The target is a DNA-binding response regulator from Sphingomonadales, possibly just one domain of it. The site combines helices and loops, with hydrophobic side chains lying among charged ones.

Target sequence: MSTHHRILIVDDHPITQSGLRLLFAGQERFLVVGTLDRGATVNAFVQSQPVDLVILDLNMPDVRGINVLAEIIGSRDMTVIILTGETHYGEVDYALKLGARAVVSKADPPREILAACDAALAGDIYISPHMREALGKYRQPPVTLSSRQMAILHYLAQGESNKEIAYRLSIAQPTVSFHIAELRRKLDVTHNRKIVDRAHELNLL

Starting nanobody (VHH) sequence: QLQLVESGGGLVQAGGSMRLSCAASRNISDMRAGWHRQAPGKQRELVAKIFDSKPFTADSVKGRFTISRDNTKNTVYLQMNSLKVEDTAVYYCAAFDFDDLRYYWGQGTQVTVSS

The predicted pose of the binder on its target:
């Protein structure tokens, strides 16, 4: 039996397509059997000929790459490598849960794509070091607030002023201001008016 | 800290059936669980996987092998029917934890199919 793996490249950027073709051309164990620049044509392609591995960009002009992934990974043993930019980390995380076998950033060295292909074809899940770090930051551990900071946050969410909060907590206004500065730092916001919205995003309220 | 322990392997005649079990040391219902195999001189290959109640089997064993799980027992099963000599391999249980982004592997169990 032939020992090369048949690769389909799905990315709408010609420079990326050309770079990937060149990368795989140097590798006897891989053969690029197609390059598609639209997500809508991917399922028809994999239905019409043998494909062992798909390199898929999640960001395409015609359809969401995540929908393409869901379509092709279903009842088939389709190995899918996500190759994506520095955005859409929520979709990357979901792509792993759908069954993508690897995630590599377009910012990674090209050798990471080869490593991802080898691991994914062996049945492992591969996340490049760059993507592992980025996903870790996206998932951020829960922000830890003191009891006093949680109380101040609660009153901020009710629309209380610093003066009113100081009165309710029986502390000085400068002490309230200090804790609000700590809230800005911990929640990574620059203005008091953003504290409550950010706290909702992090499930602190 | 997740331990996976396979059982149920052994010798079986071609055309026979066998059921592999994988006991997990803790709840793995939110993980992707699966079975891989490695025949002598070959690379390890995916046989079957299950996540979110959706099973999948590799083409080489489709229609013959069925993966299932019992989350109340923290156990994953591989039912192997119509066994062929080509199915002879060490079978490994695996689970991928989406929370720590790690794969966990069992020690493997030998399945030998005689003609």
């Amino acid at each position: 039996m032939s020992t090369h793996h048949r690769i389909l490249i799905v990315d709408d950027h010609p420079i990326t397509q050309s770079g990937l073709r060149l990368l795989f051309a140097g590798q006897e164990r891989f053969l690029v059997v197609g390059t598609l620049d639209r997500g809508a044509t991917v399922n028809a392609f994999v239905q019409s000929q043998p494909v062992d591995l798909v390199i898929l960009d999640l960001n395409m002009p015609d359809v969401r790459g995540i929908n393409v992934l869901a379509e092709i990974i279903g009842s088939r043993d389709m190995t899918v490598i996500i190759l994506t930019g520095e955005t859409h980390y929520g979709e990357v995380d979901y792509a792993l849960k759908l069954g993508a076998r690897a995630v590599v950033s377009k910012a990674d060295p090209p050798r990471e794509i080869l490593a991802a292909c080898d691991a994914a074809l062996a049945g492992d899940i591969y996340i490049s070091p760059h993507m592992r770090e980025a996903l870790g930051k996206y998932r951020q551990p829960p922000v830890t607030l003191s009891s006093r900071q949680m109380a101040i946050l609660h009153y901020l969410a009710q629309g209380e002023s610093n003066k009113e909060i100081a009165y309710r907590l029986s502390i000085a206004q400068p002490t309230v201001s200090f804790h609000i500065a700590e809230l800005r730092r911990k929640l990574d916001v620059t203005h008091n008016r953003k504290i409550v919205d950010r706290a909702h995003e992090l499930n602190l309220l | 800290q997740l331990q996976l322990v396979e059982s149920g392997g052994g010798l079986v005649q071609a055309g026979g059936s066998m059921r592999l079990s994988c006991a997990a040391s803790r709840n793995i219902s939110d993980m992707r669980a699966g079975w891989h195999r490695q025949a002598p001189g070959k690379q390890r290959e995916l046989v079957a996987k299950i996540f979110d109640s959706k099973p999948f089997t590799a083409d080489s064993v489709k229609g013959r092998f069925t993966i299932s799980r019992d989350n109340t027992k923290n156990t994953v099963y591989l039912q192997m029917n119509s066994l062929k000599v080509e199915d002879t391999a060490v079978y490994y249980c695996a689970a991928f934890d989406f929370d720590d982004l790690r794969y966990y592997w069992g020690q493997g169990t030998q399945v030998t199919v005689s003609s």

Numbering runs sequentially along each chain, without an antibody scheme. At the start, the binder's CDR3 lies against target L96, K97, D124, I125, I127, R132 and R139. Its CDR2 meets target R76, D77 and K97, while framework R44 forms a salt bridge with target D124. All structures and outcomes here are computed, not measured.

Suppose someone swaps in F96Y in the binder's CDR3. Is that an upgrade for binding?

Prediction: No, a downgrade. Phenylalanine rests against target I125, whereas the tyrosine variant cannot be placed reliably on the target. The added hydroxyl may be unwelcome beside a hydrophobic side chain. The starting design remains the running best.

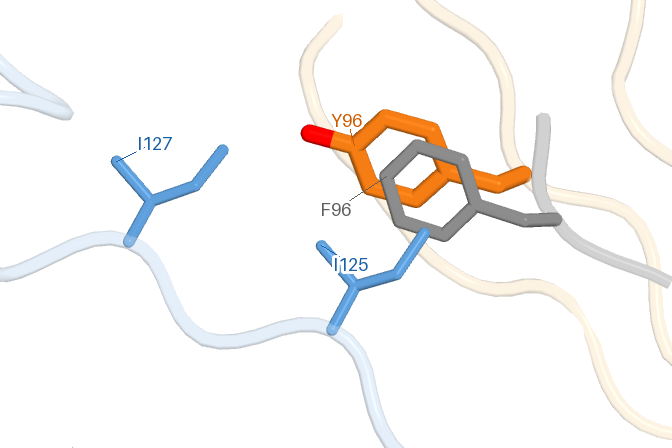
F96Y beside target I125 and I127, with the old side chain gray, the new one orange and target residues blue. Throughout, dashed lines are the polar contacts of just the one model drawn; the text follows the consensus of the predictions, so the two can differ.

Does R102N, in CDR3, impair binding to the target?

Prediction: No, it improves modelled binding. Arginine has no steady partner, but asparagine hydrogen-bonds to target R132. Binder framework residue L46 also gains a backbone-to-backbone hydrogen bond with target A122. A neutral acceptor probably suits the target's arginine better than another positive charge does. R102N is carried forward.

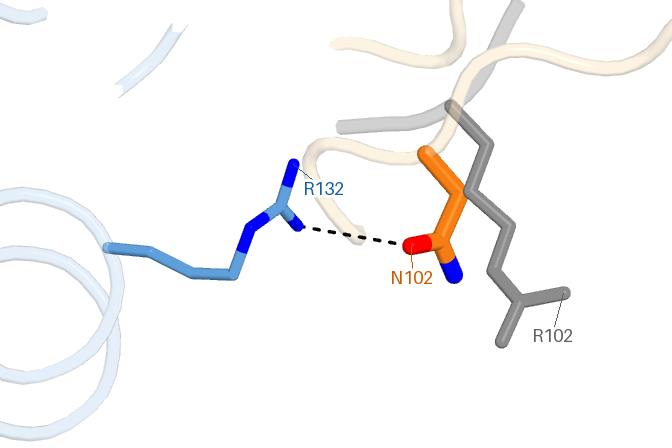
R102N beside target R132.

Does F56S, in CDR2, leave the binder's affinity intact?

Prediction: No, computed affinity actually increases. The phenylalanine ring lies against target D77, and serine replaces that contact with a hydrogen bond. A carboxylate is likely better served by a small hydroxyl donor than by a nonpolar ring. F56S joins the running best.

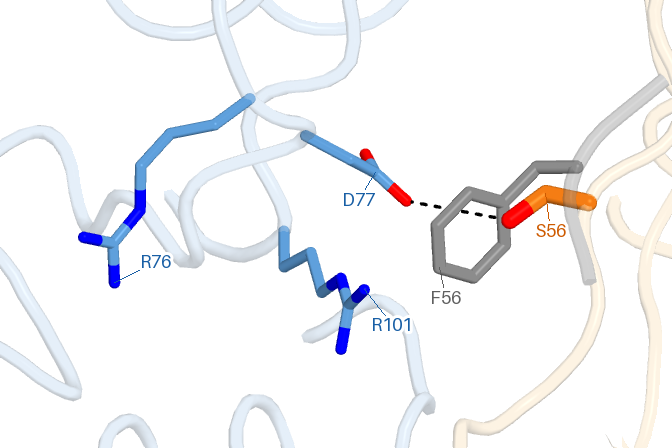
F56S with target R76, D77 and R101.

Suppose Y103W goes into CDR3. Is that an upgrade?

Prediction: No, an expected downgrade. Both rings press against target D124 and I125, and tryptophan adds a hydrogen bond to the latter's backbone. The contacts do not explain the loss, though the larger ring may be harder to accommodate. Tyrosine stays in the running best.

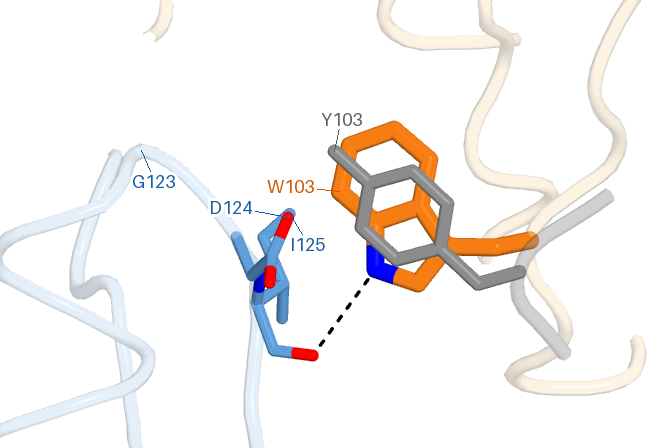
Y103W with target G123, D124 and I125.

Does the CDR3 edit F98V impair binding?

Prediction: Yes, modelled binding is severely impaired. Valine keeps phenylalanine's contacts with target L96 and K97 and its backbone hydrogen bond to target R139. Binder R32, however, leaves the backbone of target G123 for contacts with target L96, G99 and A100. Valine may fill the space too poorly, letting the interface shift. The edit is dropped.

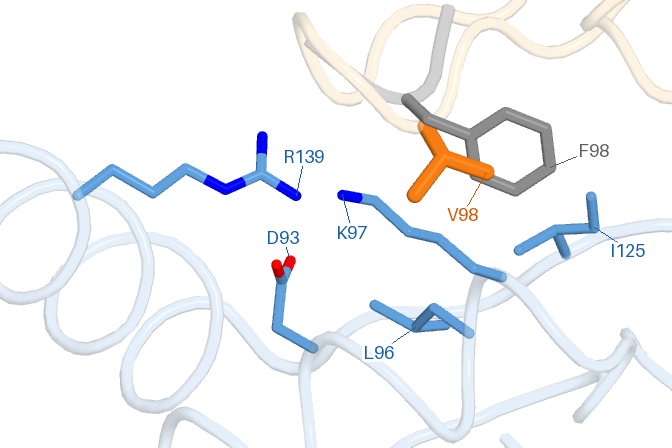
F98V among target D93, L96, K97, I125 and R139.

Does F96Y leave affinity intact now that R102N+F56S is in place?

Prediction: No, computed affinity drops. Here phenylalanine touches both target I125 and I127, while tyrosine keeps only I125. New contacts from binder H36 to target G123 and from binder L101 to target R132 do not compensate. The isoleucines seem to prefer a wholly nonpolar ring, and binder F96 stays.

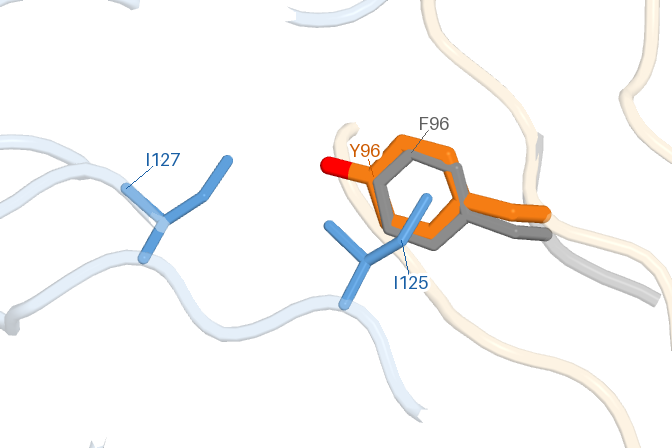
F96Y with target I125 and I127.

Suppose someone swaps in N102S in CDR3. Does that upgrade binding?

Prediction: No, more of a wash. Asparagine's hydrogen bond to target R132 gives way to a glancing contact, at little predicted cost. The earlier gain may therefore owe more to removing the binder's arginine than to that particular bond. The running best keeps N102.

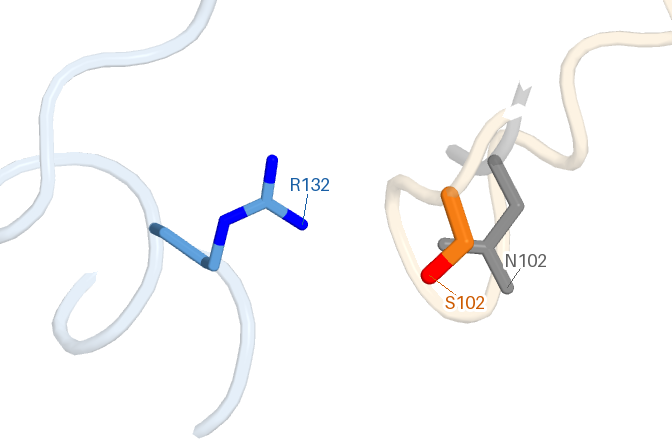
N102S beside target R132.

Does D100E, in CDR3, impair binding?

Prediction: No, it is expected to improve binding. Aspartate only grazes target R132 and R139, and glutamate, with the same charge on a longer chain, grazes just R132. Binder Y103 also loses its packing against target D124. These contacts leave the gain unexplained. D100E is carried forward.

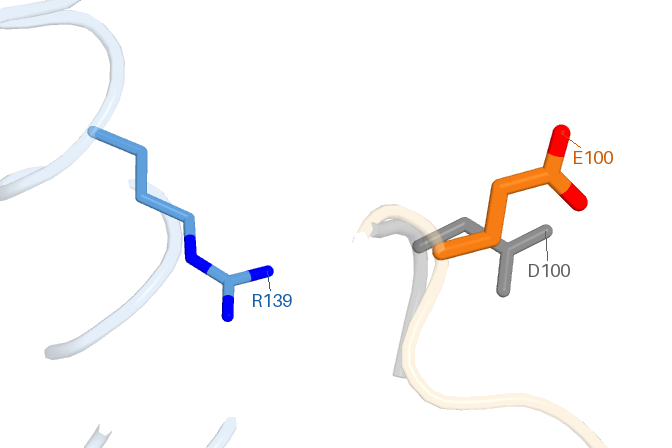
D100E near target R139.

Does L101V, in the binder's CDR3, leave affinity intact?

Prediction: No, computed affinity drops sharply. Leucine nestles against target I127, L135 and R139. Valine keeps target I127 and the backbone hydrogen bond to target R132, which it also leans on, but loses the other two partners. Binder D99 loses its backbone hydrogen bond to target R139 as well. Valine is probably too short to span this patch, and leucine stays.

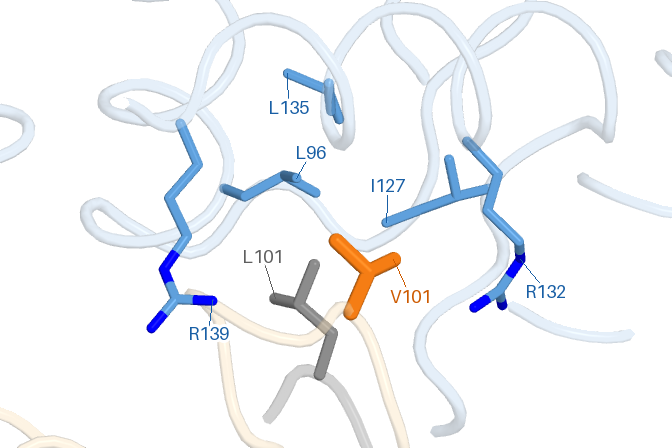
L101V among target L96, I127, R132, L135 and R139.

Suppose CDR3 takes Y103A. Is that an upgrade for binding?

Prediction: Yes, an upgrade. In the running best, tyrosine lies against target I125 and hydrogen-bonds to its backbone. Alanine makes no lasting contact, and binder R32 comes near the like-charged target R101, so the contacts alone do not account for the gain. Since tryptophan fares worse and alanine better, bulk here may cost more than it returns. Y103A is kept.

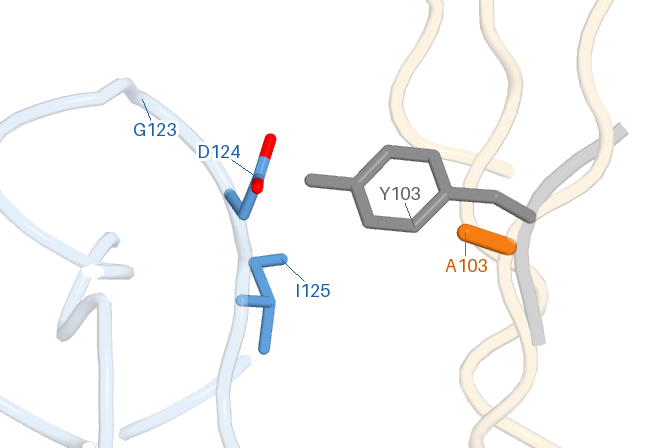
Y103A with target G123, D124 and I125.

Does S56I, in CDR2, impair binding?

Prediction: Yes, modelled binding is greatly impaired. Isoleucine sits against target D77 but cannot supply serine's hydrogen bond. Binder L46 loses its bond to target A122, binder R32 moves from the backbone of target G123 to that of target L96, and binder K49 replaces it near target R101. As with phenylalanine, a nonpolar group seems a poor neighbor for the carboxylate. Serine stays.

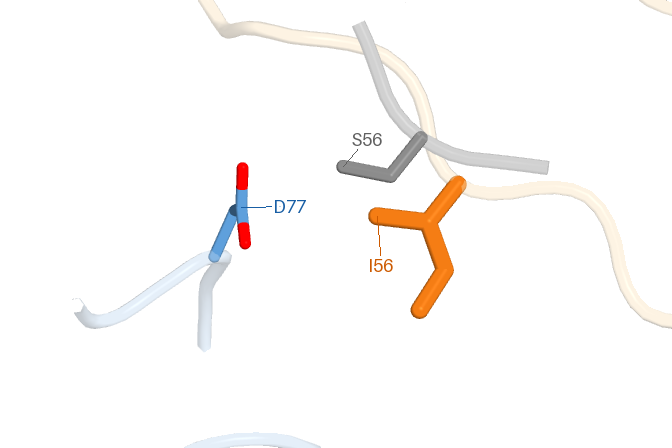
S56I beside target D77.

Does E100I, in CDR3, leave affinity intact?

Prediction: Yes, computed affinity is essentially intact. Glutamate brushes target R132, and isoleucine brushes target R132 and R139. Neither engages closely, which suggests that this peripheral position does not need a negative charge. The running best retains E100.

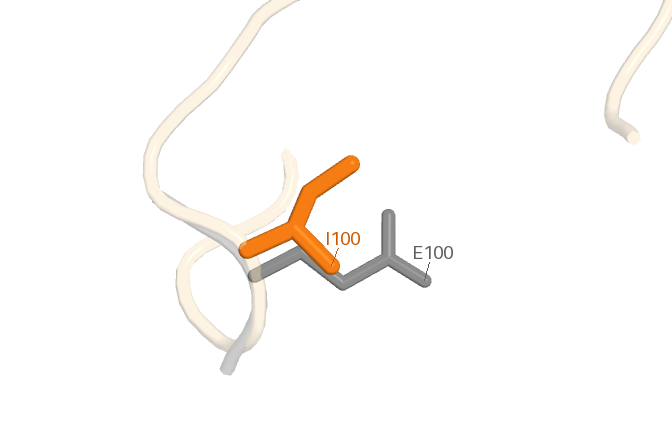
E100I, with no target residue close enough to be drawn.

Suppose someone puts F96E into the binder's CDR3. Is that an upgrade?

Prediction: No, a steep downgrade. Phenylalanine covers target I125, whereas the glutamate variant has no dependable modelled arrangement on the target. Burying a charge against a hydrophobic side chain is a likely cause. The edit is set aside.

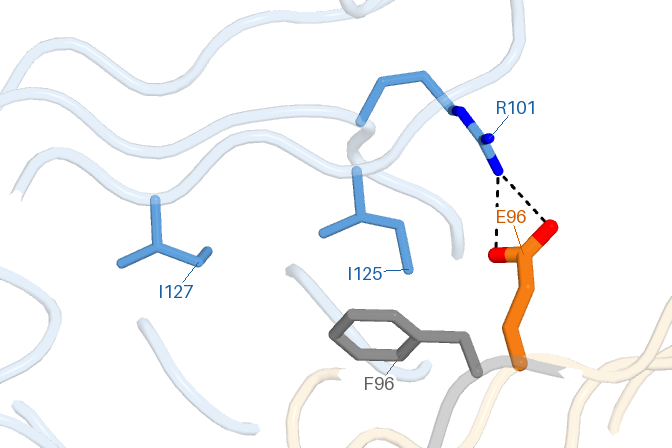
F96E with target R101, I125 and I127.

Does K49Q, in CDR2, impair binding?

Prediction: Yes, binding is expected to suffer. Lysine forms a salt bridge with target D77, while neutral glutamine finds no steady partner. Binder R32 also leaves target R101, G123 and I125 for the backbones of target L96 and K97. Losing the charge pair plausibly explains the decline. Lysine stays.

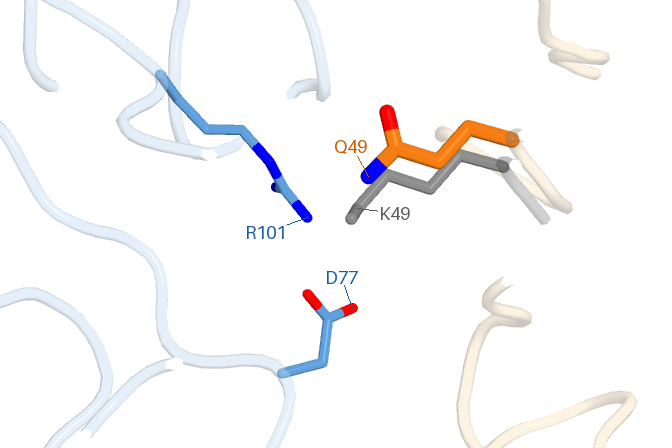
K49Q with target D77 and R101.

Does F96L, in the binder's CDR3, leave affinity intact?

Prediction: No, computed affinity falls a long way. Phenylalanine lies against target I125, but with leucine the binder's placement is too uncertain to read contacts from. Hydrophobicity alone appears insufficient, and the ring's size and flat shape may matter too. Phenylalanine stays.

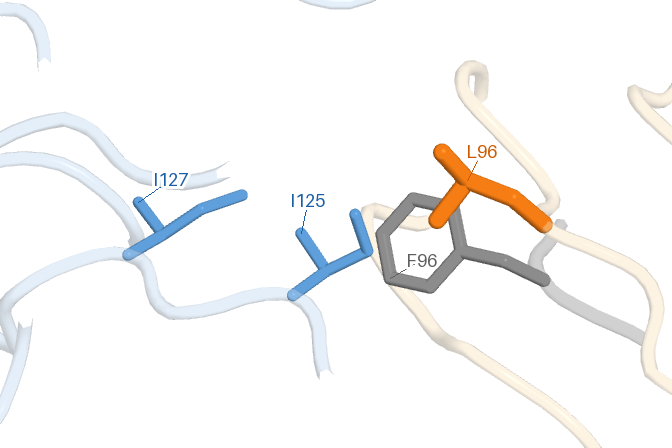
F96L with target I125 and I127.

The best design overall carries F56S+D100E+R102N+Y103A. It is predicted to bind far better than the start, and its interface is modelled with confidence.

Final sequence: QLQLVESGGGLVQAGGSMRLSCAASRNISDMRAGWHRQAPGKQRELVAKIFDSKPSTADSVKGRFTISRDNTKNTVYLQMNSLKVEDTAVYYCAAFDFDELNAYWGQGTQVTVSS

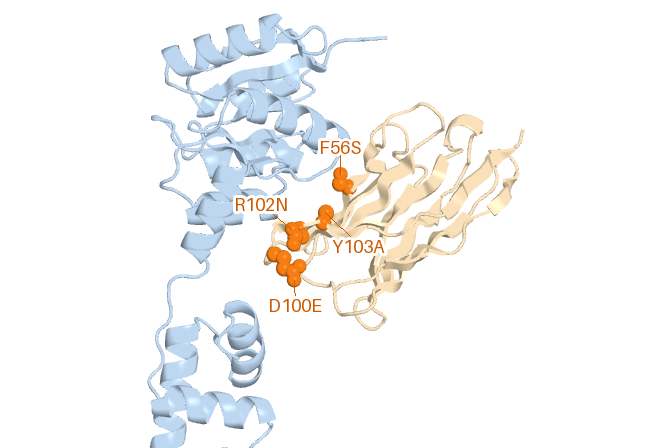
The whole final complex, with the target pale blue, the binder pale orange and side chains that differ from the start as orange spheres.

Against this target, the predictions favor a hydrophobic CDR3 core: binder F96 on target I125, binder F98 on target L96, K97 and I125, and binder L101 reaching target I127, L135 and R139. Target D77 is best met by polar partners, a positive charge at binder position 49 and a small hydrogen-bond donor at 56. The final model also pairs binder R32, R44, L46 and F51 with target G123, D124, A122 and K97 respectively, though no variant edits those positions.

At the binder's periphery, the predictions favor a neutral polar residue at 102, a small one at 103, and glutamate or isoleucine over aspartate at 100. They argue against shrinking 98 or 101 to valine, replacing the plain aromatic ring at 96, neutralizing 49, or putting a hydrophobic side chain at 56.